The binder, a nanobody, covered a patch of loops, strands and helical turns on an S1 RNA-binding domain-containing protein from Tenacibaculum, where aromatic and aliphatic side chains lay among polar and charged ones. All structures and binding outcomes were computed, and none was measured.

Target sequence: MTNKRTIANWEKLKLEIQIGDILYGEVFKVEPYGVYVDINKDFYGIVLAPYIGKRNISLDEFPKLGEKLKVMVIHFSEFNGEFTYVSLSMKKDDIH

Starting binder: QVQLVESGGGSVQAGGSLRLSCAASGTTSSVKLYGWFRQAPGKEREGVAALILPVGEPYYADSVKGRFTVSLDNAKNTVYLQMNSLKPEDTALYYCAAVDKDVTDFLDVSNYQYWGQGTQVTVSA

Backbone model:
């Protein structure tokens, strides 16, 4: 159907949420470097491994597929214009 | 095998800027993580910044957040470290590094397999 991941929608998203905002989402993909989070927006979020709890976190401490998370927006990420997502933290100091 | 060659080091006054380059060659498509490390005289090598692939997400040491930016030009296979608002404590030999396996600690020296020779950055007061 319609591709919702457009530049216009990315700019709209940056008007809807801001760095520091608390969001709730669900893990839909787990990678060794972090977890992908559905934040109920046109773009998904990613929590990198160090932002799960601590820099040297082990893989067995990662959230699981389907787990619901409280997260904080830490920045808006672009890479070669193809990897646009919201960078998130679930560290206790960030989400309290 | 991945080969890394740094360039762009030099001397600059505090408050100044430098841009380091790291030309990567070899089996660069297998790289999972590029990192920038630094070592000041008498200190251990420490992680500065990393770029996680394929997502392109940067991760920074607290001491450089907001001042340094890591990026990648895929067409040139070149990793950059833009260093702004430089301080005398940033003086060090800067190394580019890479790893072709998945890791969870992006700034741990022991996780990196391939290393450049280093480029000197000197920041005067």
């Amino acid at each position: 159907m319609t591709n919702k991941r457009t530049i216009a929608n990315w700019e709209k998203l940056k008007l809807e949420i801001q760095i520091g905002d608390i969001l709730y989402g669900e893990v839909f993909k787990v990678e060794p470097y972090g977890v992908y989070v559905d934040i109920n927006k046109d773009f998904y979020g990613i929590v990198l491994a160090p932002y799960i709890g601590k820099r040297n976190i082990s893989l067995d401490e990662f959230p699981k597929l389907g787990e619901k998370l409280k997260v904080m927006v830490i920045h808006f990420s672009e890479f070669n214009g193809e990897f646009t997502y919201v960078s998130l933290s679930m560290k206790k100091d960030d989400i309290h | 095998q991945v080969q890394l060659v740094e360039s762009g080091g030099g001397s600059v006054q505090a408050g100044g800027s430098l841009r380091l380059s790291c030309a990567a060659s070899g089996t660069t498509s297998s790289v999972k993580l590029y990192g920038w490390f630094r070592q000041a005289p008498g200190k251990e090598r420490e992680g500065v910044a990393a770029l996680i692939l394929p997502v392109g997400e940067p991760y920074y040491a607290d001491s450089v957040k907001g001042r340094f930016t890591v990026s990648l030009d895929n067409a040139k296979n070149t990793v950059y470290l833009q260093m702004n608002s430089l301080k005398p404590e940033d003086t060090a030999l800067y190394y580019c590094a890479a790893v072709d396996k998945d890791v969870t600690d992006f700034l741990d020296v022991s996780n990196y397999q391939y290393w450049g020779q280093g480029t000197q950055v000197t920041v005067s007061a």

In the binder's CDR2 loop, Ile52, Pro54 and Val55 surrounded target Tyr33, Glu57 hydrogen-bonded to target His75, Ser77, Tyr85 and Ser87, and Tyr59 rested on target Pro50, Tyr51 and Arg55. Its CDR3 loop contributed Asp102, Thr104, Asp105 and Phe106.

Leu53Trp with Leu107Arg yielded a mutant predicted to grip far less firmly than the starting design. Leu53 had only grazed target Tyr33 and Phe79, and Leu107 target Arg55. The mutant could not be placed reliably, so excess bulk and repulsion between arginines both remained possible causes.

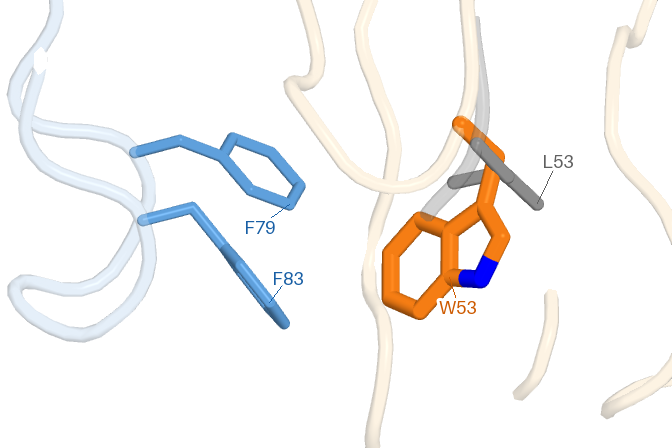
Leu53Trp with target Phe79 and Phe83; the old side chain is gray, the new one orange and the target blue. Only one of the repeated predictions is pictured each time, with dashes for its possible hydrogen bonds; the text counts only contacts that most of the models share.

After Ile52Met, the modelled binder held on about as tightly as the starting design. Methionine lay against target Tyr33 as isoleucine had, apparently preserving the hydrophobic contact. The swap was not kept.

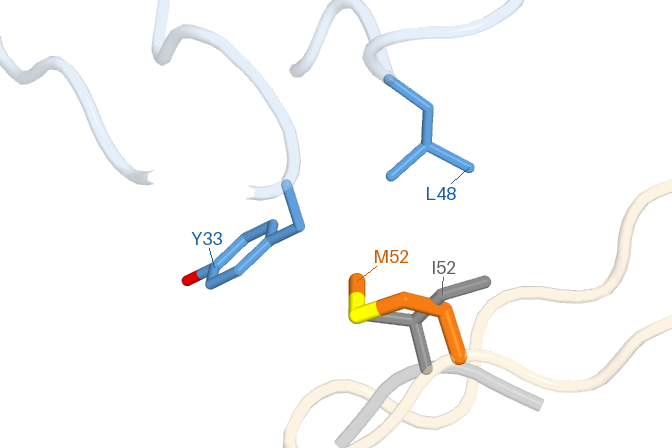
Ile52Met with target Tyr33 and Leu48.

Once Thr104Phe was introduced, predicted binding weakened. Threonine had hydrogen-bonded to the backbone of target Ile57 and touched target Leu59 and Phe62. Phenylalanine gave up that bond while extending its packing to target Pro32, Ile57 and Ser58, so broader contact did not mean a better fit.

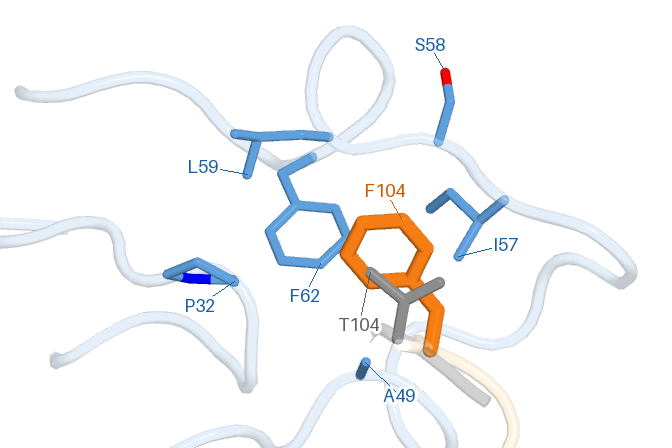
Thr104Phe with target Pro32, Ile57, Ser58, Leu59 and Phe62.

For Val55Phe with Phe106Leu, the computed verdict was strongly unfavorable. Val55 had sat against target Tyr33 and Tyr85, and Phe106 against target Tyr33, Leu48 and Pro50. No dependable complex emerged, and crowding at position 55 could not be separated from losing the ring at 106.

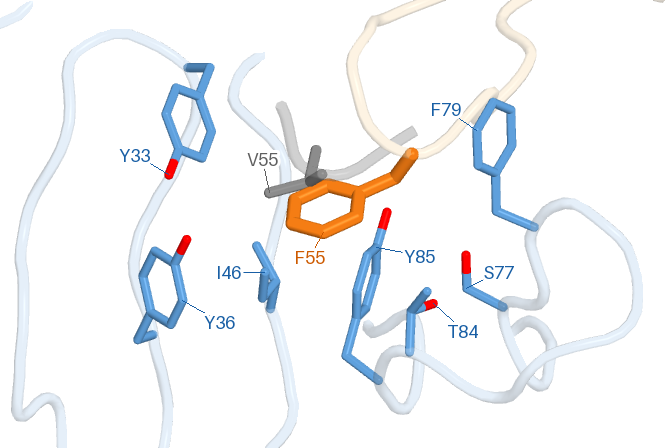
Val55Phe with target Tyr33, Tyr36, Ile46 and Tyr85.

Tyr59Gly gave a mutant expected to grip far less firmly than the starting design. Tyrosine's packing against target Pro50, Tyr51 and Arg55 dwindled to glancing contact with target Leu48 and Tyr51. Lacking a side chain, glycine probably left that surface uncovered.

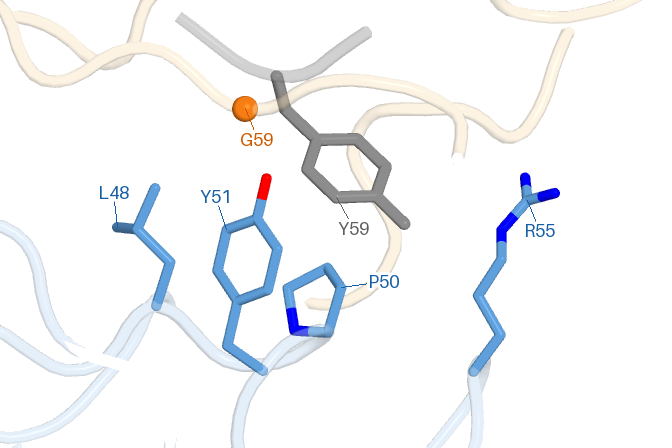
Tyr59Gly with target Leu48, Pro50, Tyr51 and Arg55.

After Val55Thr, the predicted hold was about as tight as before, and the swap was set aside. The similarly shaped threonine kept target Tyr33 but lost target Tyr85. Binder Glu57 also lost hydrogen bonds to target His75 and Tyr85, suggesting that these were dispensable.

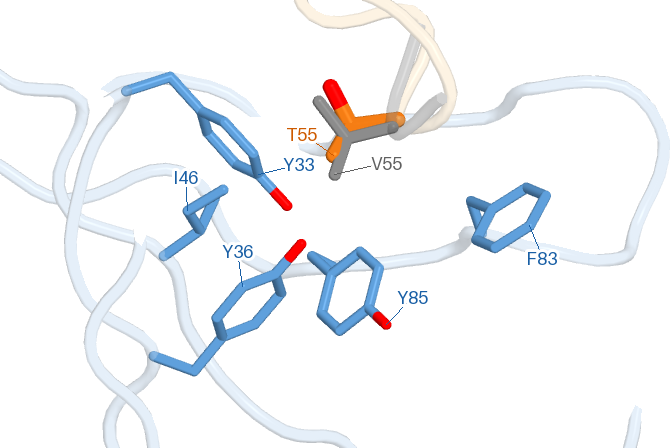
Val55Thr with target Tyr33, Ile46 and Tyr85.

With Val103Leu and Thr104Tyr introduced, the modelled binder became much weaker. Position 103 only brushed target Pro32 either way. Tyrosine at 104 spread over target Pro32, Ser58, Leu59 and Phe62 without the backbone bond to target Ile57. This echoed the phenylalanine mutant, although neither swap was isolated.

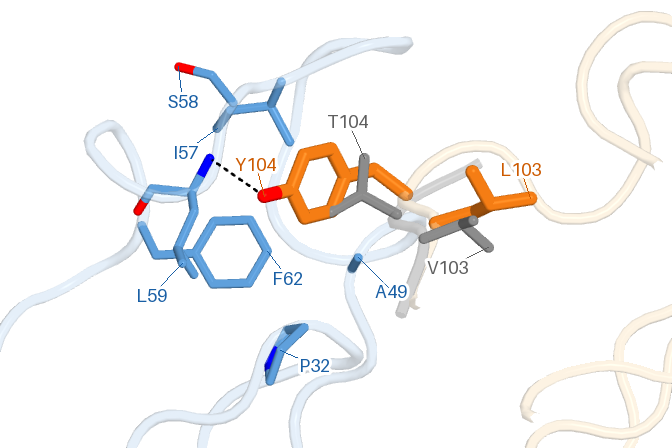
Thr104Tyr and Val103Leu with target Pro32, Ile57, Leu59 and Phe62.

For Pro54Leu, the predicted verdict was favorable, and this mutant became the best design so far. Leucine kept proline's contact with target Tyr33 but lost target Phe83. Binder Asp102 gained target Tyr33 while nearing the like-charged target Glu31, and binder Thr104 moved its hydrogen bond to the backbone of target Pro32. These mixed changes did not clearly explain the gain.

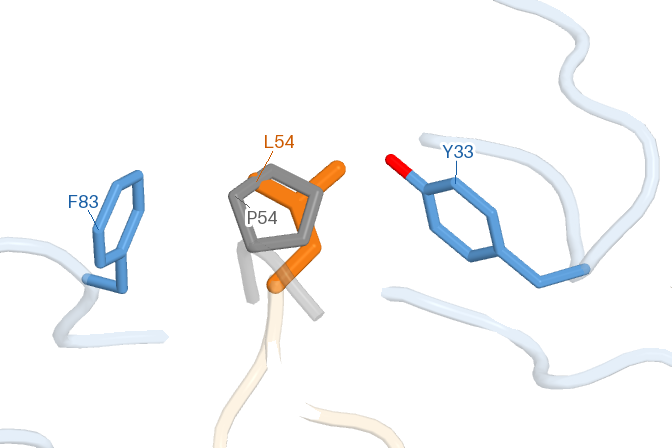
Pro54Leu with target Tyr33 and Phe83.

Val55Asp with Glu57Tyr produced a mutant computed to grip about as firmly as the best design so far, and it was not kept. Aspartate lost valine's contact with target Tyr85 but hydrogen-bonded to target Tyr33 and Tyr36. Tyrosine traded glutamate's bonds to target His75, Ser77 and Tyr85 for bonding to target Tyr36 and packing against target Tyr33, Ile46 and Tyr85, apparently an even exchange.

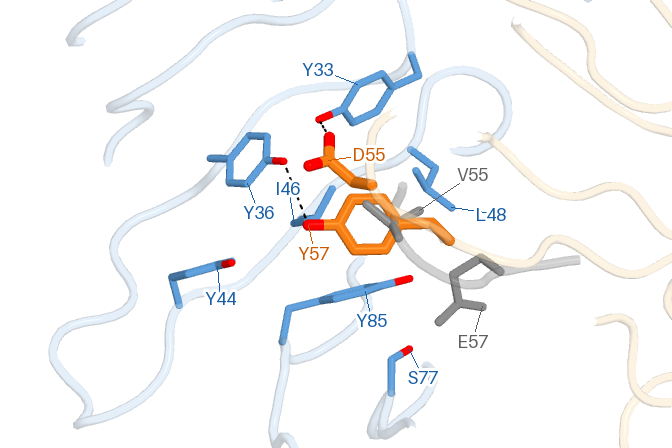
Glu57Tyr and Val55Asp with target Tyr33, Tyr36, Ile46 and Tyr85.

After Tyr59Asn, the binder was predicted to hold more loosely than the best design so far. Asparagine hydrogen-bonded to target Tyr51 but surrendered the ring's packing against target Pro50, Tyr51 and Arg55. A small polar group seemed a poor substitute for that broad surface.

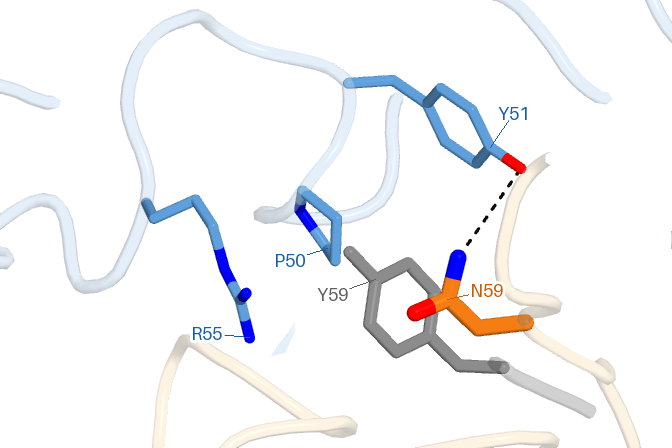
Tyr59Asn with target Pro50, Tyr51 and Arg55.

Once Leu53Tyr was introduced, computed binding weakened. Neither side chain touched the target consistently, so the effect was probably indirect, through a shift of CDR2. Binder Leu54 lost target Tyr33, and binder Glu57 lost target Tyr85.

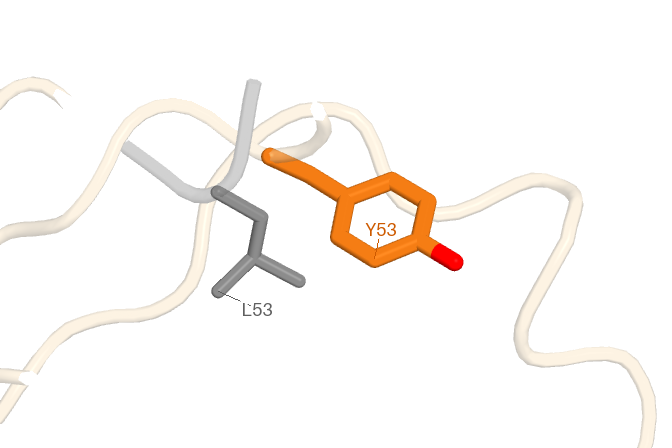
Leu53Tyr, with no target residue near enough to be drawn.

For Phe106Lys, the modelled verdict was strongly unfavorable. Phenylalanine had rested on target Tyr33 and Pro50, whereas the mutant had no reliable placement. A flexible, charged side chain was presumably ill suited to this hydrophobic patch.

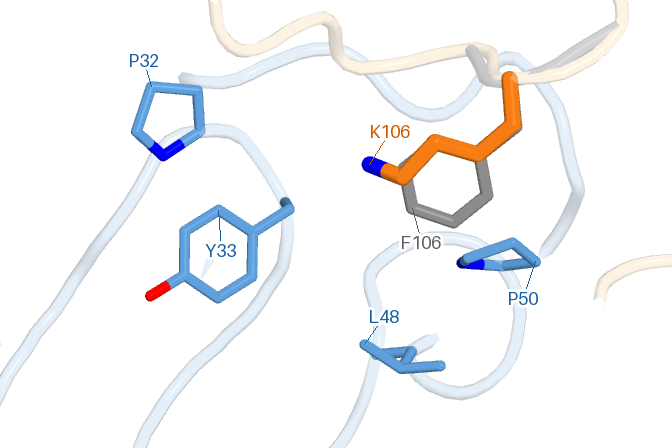
Phe106Lys laid onto the earlier pose, with target Pro32, Tyr33, Leu48 and Pro50.

Thr104Ser yielded a mutant predicted to grip about as firmly as the best design so far, so threonine stayed. It had bonded to the backbone of target Pro32 and leaned on target Ile57 and Phe62, all of which serine merely skimmed. Alongside the aromatic swaps, this suggested that small size mattered more than a steady hydrogen bond.

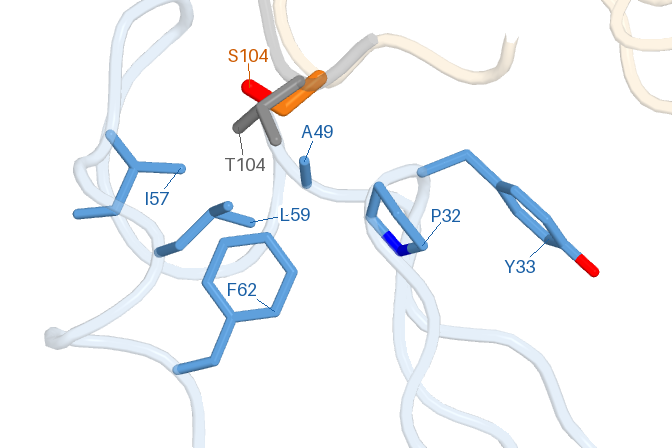
Thr104Ser with target Pro32, Ile57 and Phe62.

After Asp102His and Leu107Phe, the binder was expected to hold more tightly, and both swaps joined Leu54 in the best design so far. Histidine kept contact with target Pro32 and Tyr33 while removing a negative charge beside target Glu31. Phenylalanine, like leucine, lay against target Arg55, where a ring could attract the positive charge. Either swap, or both, might have supplied the gain.

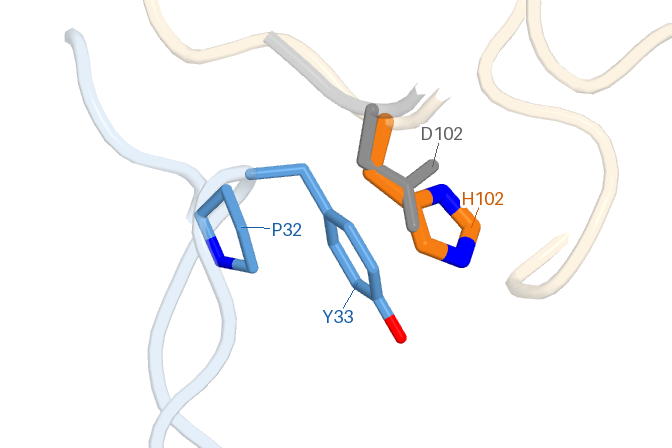
Asp102His with target Pro32 and Tyr33.

With Asp105Gly introduced, predicted binding became far weaker. Aspartate had formed a salt bridge with target Arg55 and also touched target Asn56, whereas glycine made no lasting contact. Losing the charge pair, perhaps together with added loop flexibility, was the likely cause.

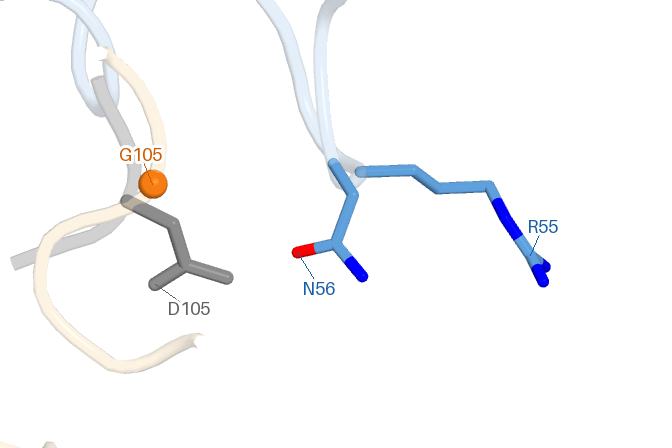
Asp105Gly with target Arg55 and Asn56.

For Phe106Met with Phe107Tyr, the computed verdict was strongly unfavorable. Methionine retained target Pro50 but lost target Tyr33 and Leu48, and tyrosine scarcely reached target Arg55, where phenylalanine had packed. The result fitted a need for the ring at 106, though the swap at 107 may have contributed.

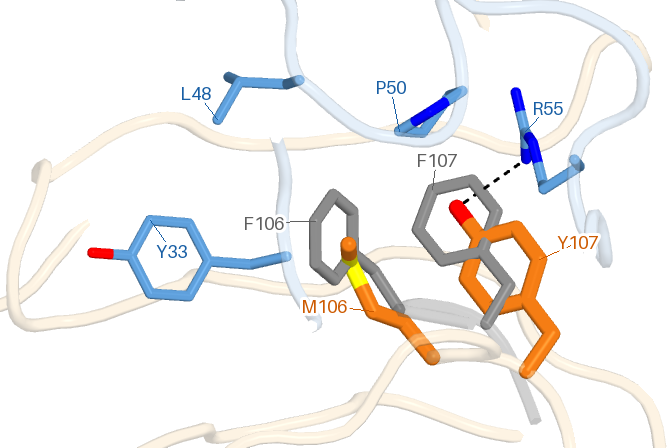
Phe106Met and Phe107Tyr with target Tyr33, Leu48, Pro50 and Arg55.

Leu54Pro gave a mutant modelled to grip more firmly than the best design so far, and it was carried forward. The restored proline touched target Phe83, whereas leucine had touched target Tyr33. Because the opposite swap had helped earlier, the preference probably depended on the intervening CDR3 changes, though the contacts did not show how.

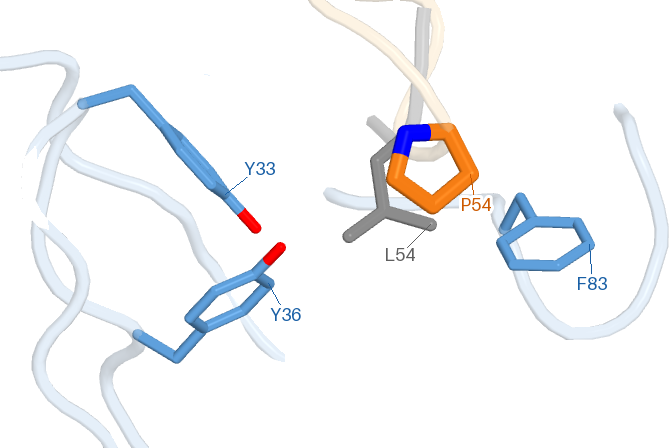
Leu54Pro with target Tyr33, Tyr36 and Phe83.

After Ile52Leu, the predicted hold was looser than that of the best design so far. Leucine kept target Tyr33 but lost target Leu48, while binder Pro54 parted from target Phe83 and binder Val55 from target Ile46. Since methionine had been tolerated earlier, leucine's particular branching may have fitted poorly.

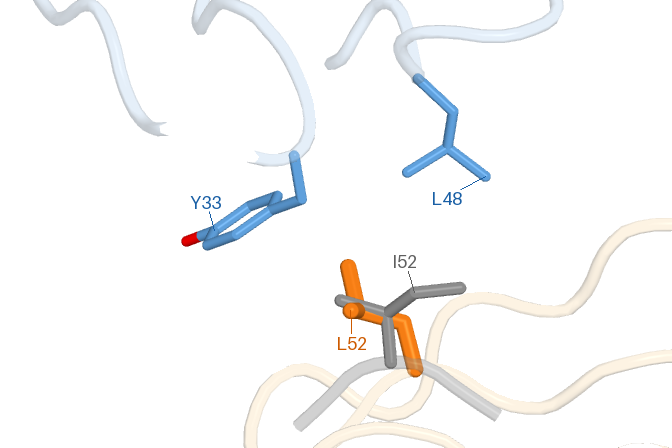
Ile52Leu with target Tyr33 and Leu48.

Once Phe107Asp was introduced, the modelled binder became weaker. Aspartate replaced the ring's packing against target Arg55 with a salt bridge, and binder Pro54 and Val55 again lost target Phe83 and Ile46, respectively. With binder Asp105 already paired to that arginine, another acid may have offered less than a hydrophobic side chain.

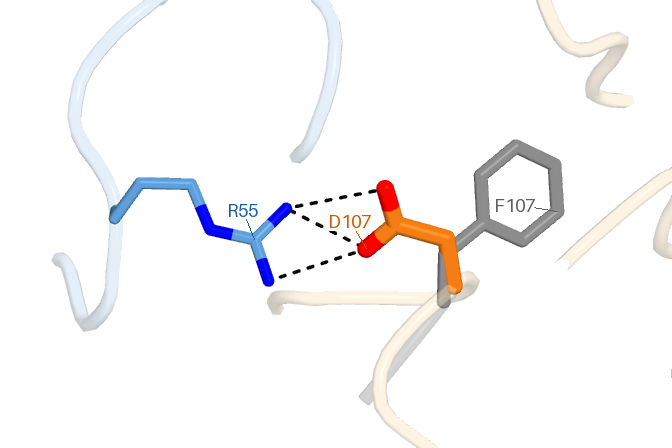
Phe107Asp with target Arg55, the old binder laid onto the new pose.

The best design overall carried only Asp102His and Leu107Phe, position 54 having returned to proline. It had a confidently modelled interface and was predicted to bind far better than the starting design.

Final binder: QVQLVESGGGSVQAGGSLRLSCAASGTTSSVKLYGWFRQAPGKEREGVAALILPVGEPYYADSVKGRFTVSLDNAKNTVYLQMNSLKPEDTALYYCAAVDKHVTDFFDVSNYQYWGQGTQVTVSA

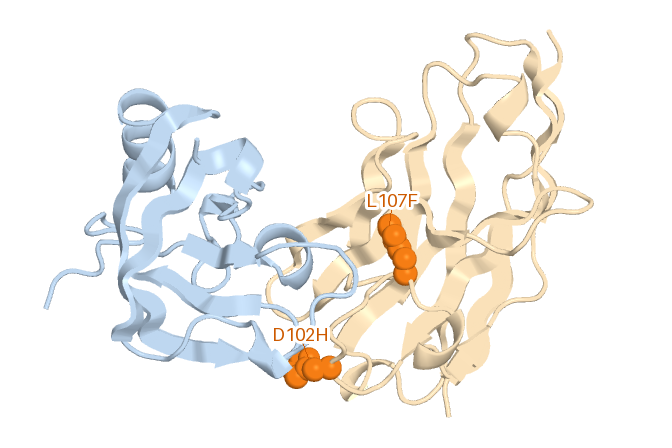
The final complex, with the target pale blue, the binder pale orange and the side chains that differ from the start as orange spheres.

The predictions favored an interface carried by binder Tyr59 over target Pro50 and Tyr51, binder Phe106 over target Tyr33, Leu48 and Pro50, and binder Asp105 paired with target Arg55. Around these aromatic and acidic anchors, they favored histidine at binder position 102 together with phenylalanine at 107, a small side chain at 104, isoleucine or possibly methionine at 52, and leucine at 53. Positions 55 and 57 accepted some changes of chemistry, and proline suited 54 in the final setting. The predictions argued against removing the rings at 59 or 106 or the acid at 105, and against aromatic bulk at 53 or 104, leucine at 52 and aspartate at 107.